Reading a minibinder's interface with a mycobacterial antitermination regulator

A glycine lies in the middle of a helix on the target, an antitermination regulator from Mycobacterium. Having no side chain, it leaves a shallow hollow beside the neighbouring isoleucines, and a two-helix minibinder of 64 residues is modelled across it.

Target sequence: MTASGAPTQIPSDSNSGRLLDTARGILIGVRRCRSGTAFDELHSAARRHRVPVYEMAWALVHLAGEGEETPSFIEAQSAARHEWGDLFAGAAVCSC

Starting binder: MSDEEKREIIYQLVSAIFYLLQQIIKKIKKGSNSSDAKKEIRKIIKLIIKLAIRITEILEEDDD

Modelled complex:
């Protein structure tokens, strides 16, 4: 019960909640998995790279939409590129 | 898959599409016509299509 990140009451339209929903939506669409599987993938990636899951979700969302490096959460951005960079590199199929 | 789970997944897919559309608008408003900007927009659109197809598949499922 002392683990950081234990669920607390979060407003449904908070920036944090929307970010996590967005990150999971991206994974569900790309991996064609269920919401629980996407949740597990985010948390496993966060554990592997020793970053908070919120930062990992931010980095995934940022990778999918922006692609441009920013000074925010640099470790998470690098981790997301390592974990999911191939999913969003998509020019190879359509550049013919 | 239960109706509740289907709604959760669709909500999450739509949330992702909404974010991606906002990024396209941002790139268009920036006024960049570079080859890189066009490639980025095309990548985002392909991702949106992937998410939308998943939504359609979920809505067409009969088994719950």
């Amino acid at each position: 019960m002392t683990a950081s990140g234990a669920p607390t009451q979060i407003p449904s339209d908070s920036n944090s909640g929307r970010l996590l929903d967005t990150a999971r939506g991206i994974l569900i669409g790309v991996r064609r998995c269920r919401s629980g599987t996407a949740f597990d993938e985010l948390h496993s990636a966060a554990r592997r790279h020793r970053v908070p899951v919120y930062e990992m979700a931010w980095a995934l969302v940022h990778l999918a939409g922006e692609g441009e490096e920013t000074p925010s959460f640099i470790e998470a951005q690098s981790a997301a590129r390592h974990e999911w960079g191939d999913l969003f590199a998509g020019a190879a199929v359509c550049s013919c | 898959m239960s109706d509740e789970e289907k709604r959760e997944i669709i909500y999450q897919l739509v949330s992702a599409i909404f974010y991606l559309l906002q990024q396209i608008i941002k790139k268009i408003k920036k006024g960049s016509n570079s080859s890189d900007a066009k490639k980025e927009i095309r990548k985002i659109i392909k991702l949106i299509i992937k998410l939308a197809i998943r939504i359609t598949e979920i809505l067409e499922e009969d088994d719950d």

All structures and binding outcomes here are computed predictions, untested by experiment. Each variant is compared with the reference, the best design so far, which is initially the starting binder. Residues belong to the binder unless marked as the target's.

Gln23, in the first helix, rests against target Gly65 and Glu66. What verdict would you give p.Gln23Ala? Neutral; predicted binding is flat, and the reference stays. Alanine keeps the contact with target Gly65, so the longer reach of glutamine seems to add little.

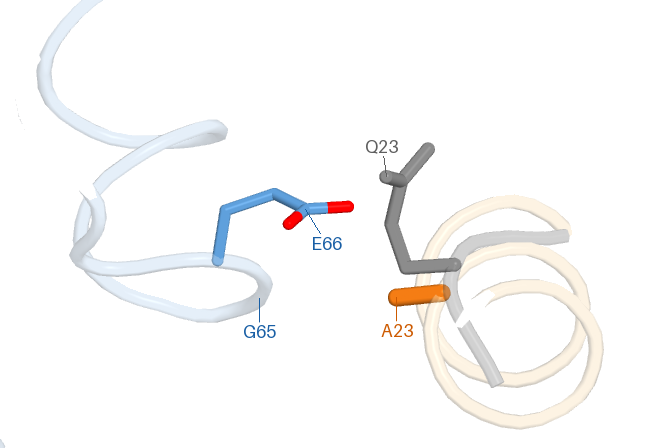
The swap p.Gln23Ala, with the old side chain in gray, the new one in orange, and target Gly65 and Glu66 in blue. The close-ups each come from a single predicted structure, whose polar contacts are dashed; the text goes by what most predictions agree on, which may be fewer bonds.

Ala16 sits against target Thr22, Ile26 and the central glycine, Gly25, while Glu57 forms a salt bridge with target Arg32. How do p.Ala16Met and p.Glu57Asn alter recognition? Predicted recognition worsens greatly, and no reliable bound arrangement emerges. Methionine is probably too large for the hollow, though the lost charge could also matter.

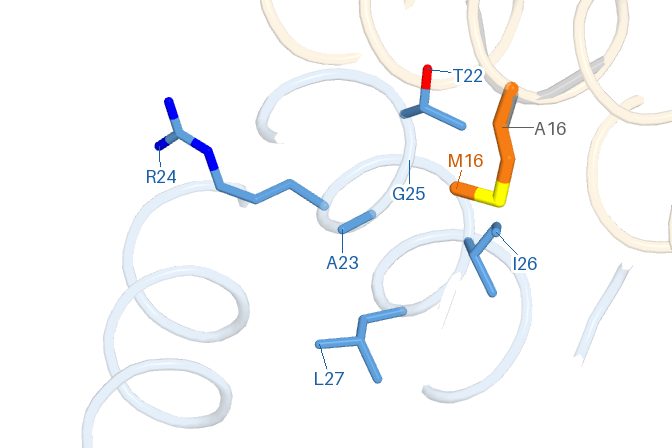
The swap p.Ala16Met, overlaid on the reference pose, with target Thr22 through Leu27.

Tyr11 lies against target Asp21, and Glu57 pairs with target Arg32. Would p.Tyr11Ile with p.Glu57Pro make a stronger or weaker binder? Weaker, by prediction. Ile11 only grazes target Asp21, Pro57 has no lasting contact, and Glu8 loses its hydrogen bond to target Ser35. Reduced packing, the missing salt bridge or proline's strain on the helix could each be responsible.

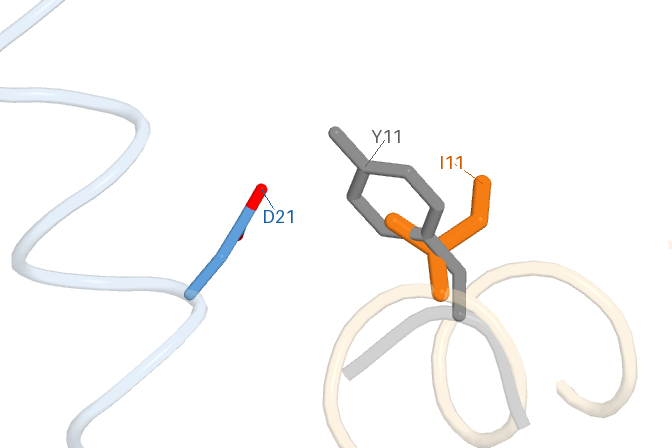
The swap p.Tyr11Ile beside target Asp21.

Glu8 hydrogen-bonds to target Ser35, whereas Gln22 has no regular target partner. If the reference acquires p.Glu8Ile and p.Gln22Glu, which way does binding move? Probably nowhere; the prediction stays flat. Ile8 merely brushes target Ser35, and Lys26 loses its salt bridge to target Glu66. Both polar interactions appear dispensable.

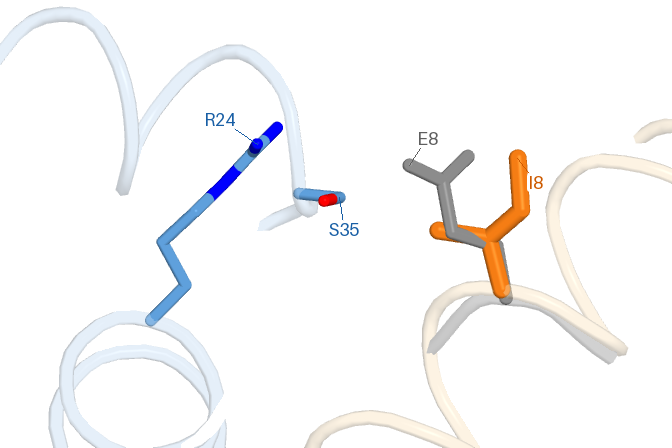
The swap p.Glu8Ile with target Arg24 and Ser35.

Leu13 covers target Gly25 and Ile28, and Lys43, in the second helix, leans on target Phe88. Are p.Leu13Glu and p.Lys43Trp likely to strengthen binding? No, they are predicted to weaken it severely, and the binder cannot be placed with confidence. Burying a carboxylate against a nonpolar patch is a plausible cause, as is crowding by tryptophan.

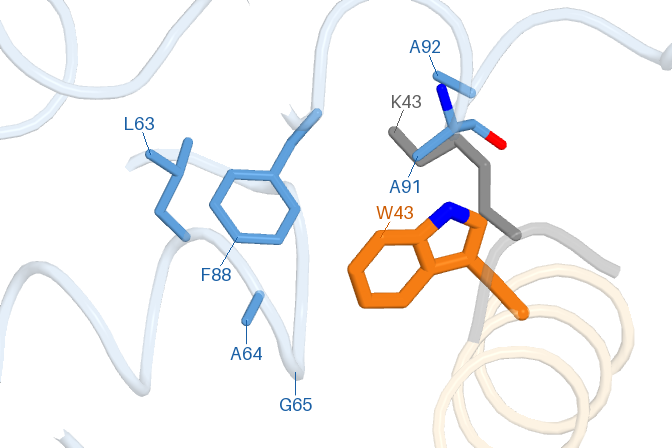
The swap p.Lys43Trp with target Leu63, Ala64, Gly65, Phe88, Ala91 and Ala92.

Tyr19 spans target Thr22 and Val61, and Glu57 pairs with target Arg32. What is your verdict on p.Tyr19Pro with p.Glu57His? Very unfavourable; computed binding falls steeply, leaving no trustworthy pose. Proline removes the aromatic ring and may kink the first helix, although its effect cannot be separated from that of losing the glutamate.

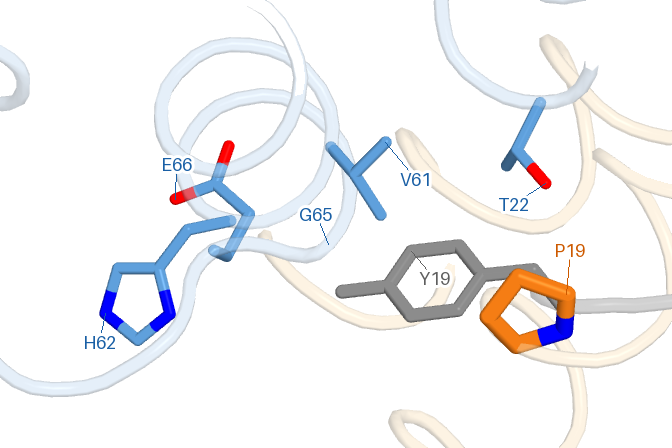
The swap p.Tyr19Pro with target Thr22, Val61, His62, Gly65 and Glu66.

In the second helix, Leu51 touches target Gly29, and Arg54 sits near the similarly charged target Arg32. How do p.Leu51Ile and p.Arg54Thr change recognition? Modelled recognition becomes far worse. Both new residues meet target Gly29, and Thr54 hydrogen-bonds to its backbone. In the first helix, however, Glu5 loses its salt bridge to target Arg34, Glu8 its hydrogen bond to target Ser35, and Gln12 its packing against target Ile28. Such distant losses suggest that the binder shifts.

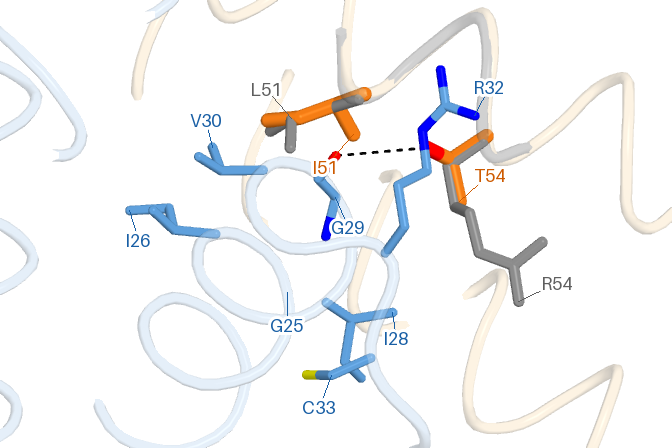
The swaps p.Arg54Thr and p.Leu51Ile with target residues including Ile28, Gly29 and Arg32.

Lys50 lies against target Val30. Would you call the p.Lys50Gln variant stronger or weaker? Neither; its predicted binding is comparable, and it is not carried forward. Glutamine touches the same valine, which suggests that this contact needs no positive charge.

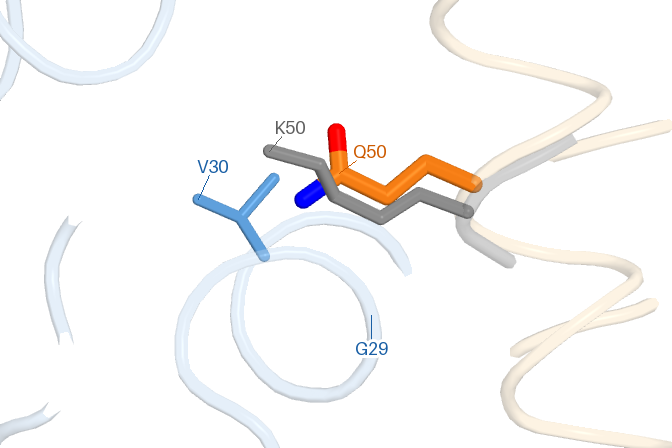
The swap p.Lys50Gln beside target Gly29 and Val30.

Met1, ahead of the first helix, touches target Arg34, and Arg54 lies near target Arg32. With p.Met1Glu and p.Arg54Asp, where does binding go? Sharply downward, the prediction says. Asp54 gains a salt bridge to target Arg32, but Glu1 finds no stable partner, and the same Glu5, Glu8 and Gln12 interactions disappear. That recurring pattern casts suspicion on replacing Arg54.

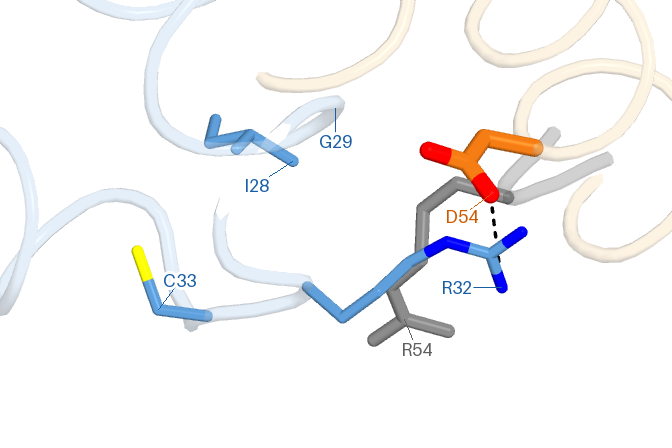
The swap p.Arg54Asp with target Ile28, Gly29, Arg32 and Cys33.

Ile9 presses against target Ile28, while Glu40 just reaches target Glu66. Is p.Ile9Leu with p.Glu40Asp likely to strengthen binding? No, the pair is expected to weaken it. Leu9 adds contacts with target Arg34 and Ser35, but Asp40 sits near target Glu68, and Gln23 leaves target Gly65. Repulsion between the acids or leucine's different shape may outweigh the added packing.

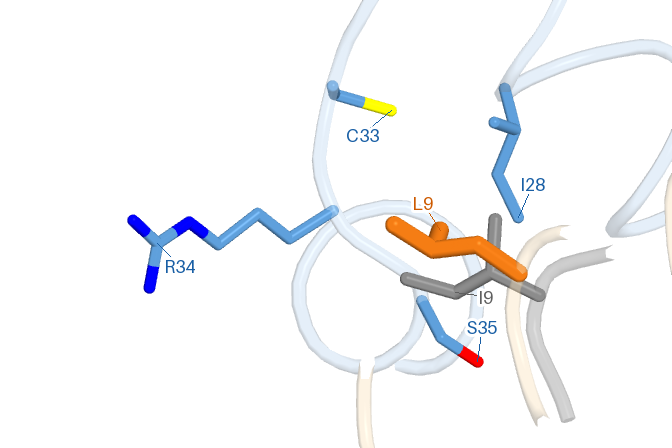
The swap p.Ile9Leu with target Ile28, Cys33, Arg34 and Ser35.

Arg54 holds its positive charge close to target Arg32. What verdict does p.Arg54Asp earn alone? Strongly unfavourable; predicted binding drops a long way. Asp54 forms a salt bridge with target Arg32, as does Lys30 with target Glu68, yet the Glu5, Glu8 and Gln12 interactions vanish again. This swap is therefore sufficient for the decline. Arginine's long side chain may help seat the binder in a way that matters more than local charge matching.

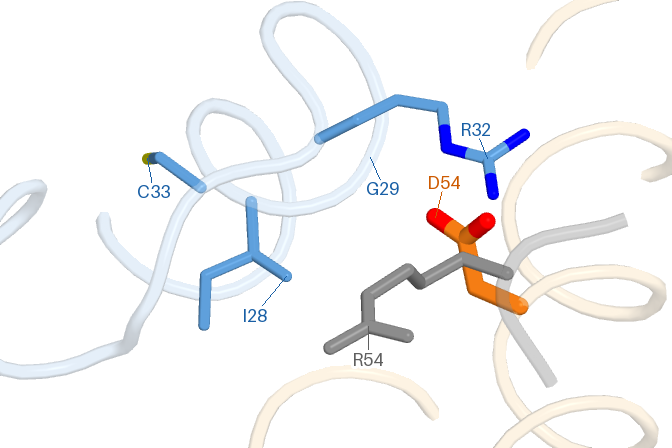
The swap p.Arg54Asp beside target Ile28, Gly29, Arg32 and Cys33.

Glu40, in the second helix, makes only glancing contact with target Glu66. How does p.Glu40Gln affect recognition? Predicted recognition improves, and this variant becomes the reference. Gln40, Lys43 and Ile44 now all rest against target Glu66, and Lys27 hydrogen-bonds to its backbone. Removing a negative charge probably lets this acidic loop settle closer. The gain comes despite lost interactions of Glu8, Ala16 and Gln23 with target Ser35, Thr22 and Gly65, respectively.

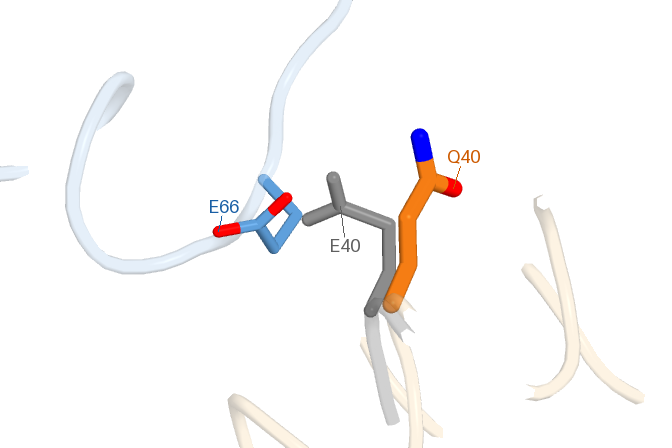
The swap p.Glu40Gln beside target Glu66.

Ser15 skims target Thr22, and Lys50 now touches target Gly29 and Val30. Do p.Ser15Lys and p.Lys50Met give a stronger or weaker binder? Much weaker, as modelled. Met50 retains target Val30, while Lys15 approaches the positive target Arg18. Glu8 loses a salt bridge to target Arg24, and target Asp21 loses its packing with binder Tyr11 and its hydrogen bond with binder Gln12. Repulsion at Lys15 may displace the first helix, though neither swap is tested alone.

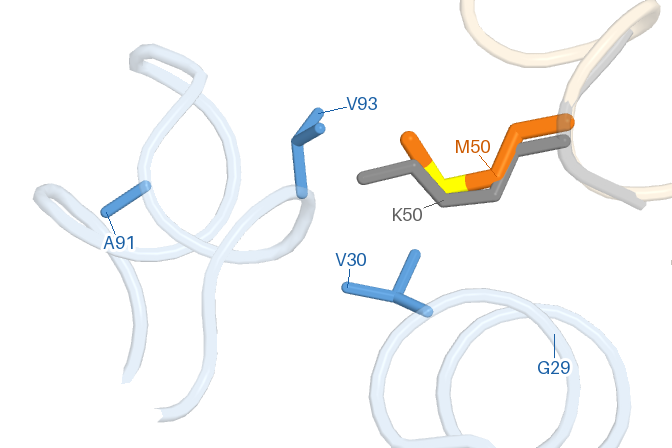
The swap p.Lys50Met with target Gly29, Val30, Ala91 and Val93.

Leu51 still rests on target Gly29. If the reference takes only p.Leu51Ile, which way does binding move? Probably nowhere; computed binding holds level, and the swap is not kept. Ile51 hardly reaches target Gly29, and Lys50 loses contact with it. Close packing here seems optional, which points to Thr54 as the likelier problem in the earlier pair.

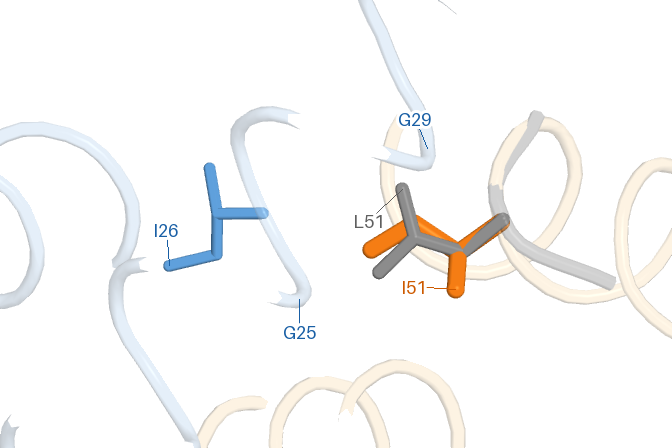
The swap p.Leu51Ile with target Gly25, Ile26 and Gly29.

Lys50 contacts target Gly29 and Val30, and Leu51 shares that glycine. Are p.Lys50Gln and p.Leu51Ala likely to strengthen binding? Yes, by prediction, and both enter the reference. Gln50 lies against target Val30 and Val93, while Ala51 scarcely meets target Gly29. Gln23 regains target Gly65, and Leu47 leaves target Phe88. A smaller residue at 51 may let the second helix resettle, but glutamine was tested alone only on the starting binder, so the credit stays with the pair.

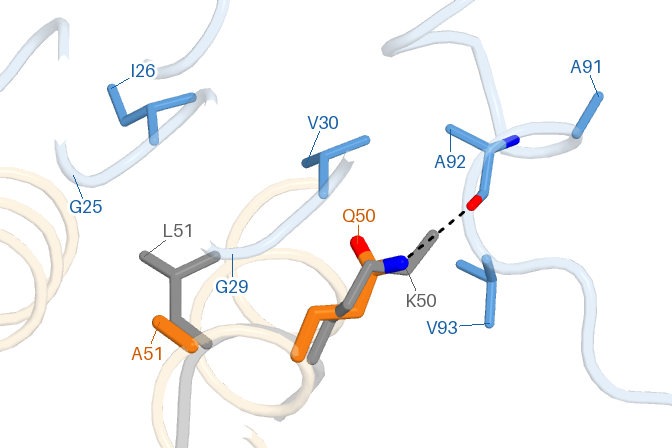
The swaps p.Lys50Gln and p.Leu51Ala with target residues including Gly29, Val30 and Val93.

Lys43 lies along target Glu66, and Ile53 has no consistent target contact. How would you judge p.Lys43Arg with p.Ile53Lys? Unfavourable; predicted binding goes down. Arg43 only brushes target Phe88, and Lys53 finds no partner. Lys26 gains a salt bridge to target Glu66, but Lys27 loses its hold on that residue and Leu20 leaves target Ala64. Arginine may disturb the fit around the loop, though Lys53 could also affect the binder's fold.

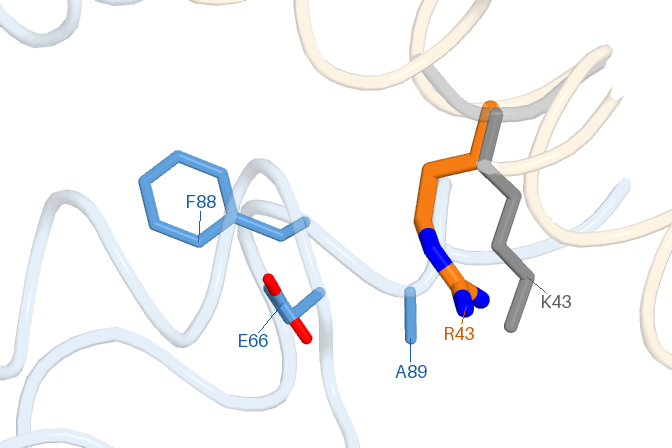
The swap p.Lys43Arg with target Glu66, Phe88 and Ala89.

Ser15 lightly touches target Thr22, and Lys43 rests on target Glu66. What do p.Ser15Tyr and p.Lys43Arg do to recognition? It worsens in the prediction. Tyr15 meets target Arg18 and Asp21, and Arg43 and Tyr19 hydrogen-bond to the backbone of target Ala64 and Val61, respectively. However, Leu20 leaves target Ala64, and Lys27 and Gln40 stop packing against target Glu66. Both Arg43 variants loosen this region, which implicates arginine without isolating it.

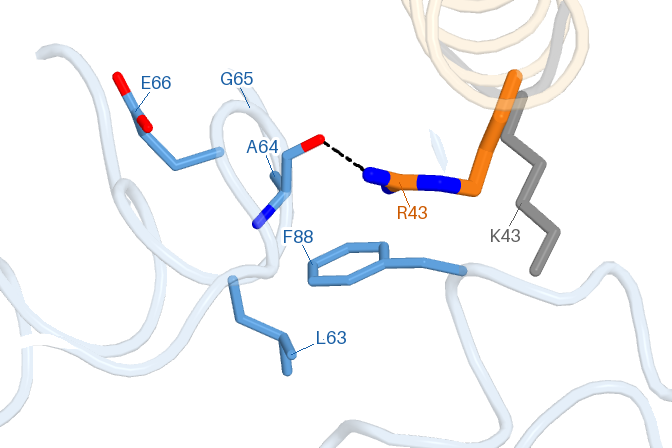
The swap p.Lys43Arg with target Leu63, Ala64, Gly65, Glu66 and Phe88.

The best design carries p.Glu40Gln, p.Lys50Gln and p.Leu51Ala. It is predicted to bind far better than the starting binder, with a confidently modelled interface.

Final binder: MSDEEKREIIYQLVSAIFYLLQQIIKKIKKGSNSSDAKKQIRKIIKLIIQAAIRITEILEEDDD

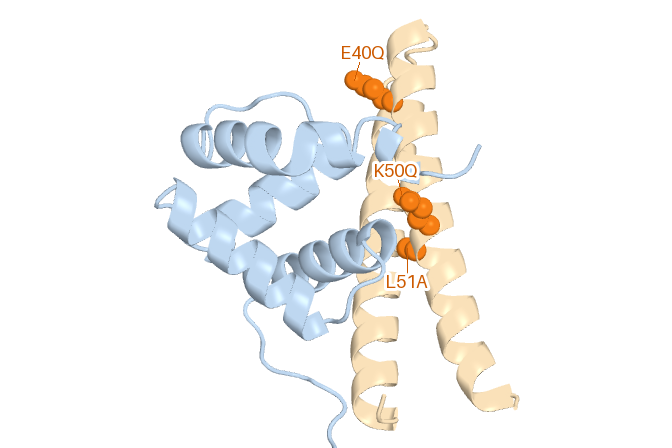
The final complex, with the target in pale blue, the binder in pale orange, and side chains that differ from the start as orange spheres.

The predictions favour a first helix that fits closely over target Gly25 and Ile28, with a small Ala16, nonpolar Ile9 and Leu13, and an aromatic Tyr19 reaching target Thr22 and Val61. Around this core, Tyr11 and Gln12 meet target Asp21, while Glu5, Glu8 and Glu57 pair with target Arg34, Arg24 and Arg32, respectively. Bulk at 16, charge at 13 or 15, and proline in either helix look worth avoiding, although that evidence comes from paired swaps.

Near the acidic loop around target Glu66, the predictions favour neutral glutamine at 40, supported by Lys27 and Ile44, and apparently lysine over arginine at 43. Further along the second helix, they favour Gln50 together with a small Ala51. They also favour keeping arginine at 54 beside target Arg32, where a short acid makes an attractive salt bridge but a much poorer predicted interface.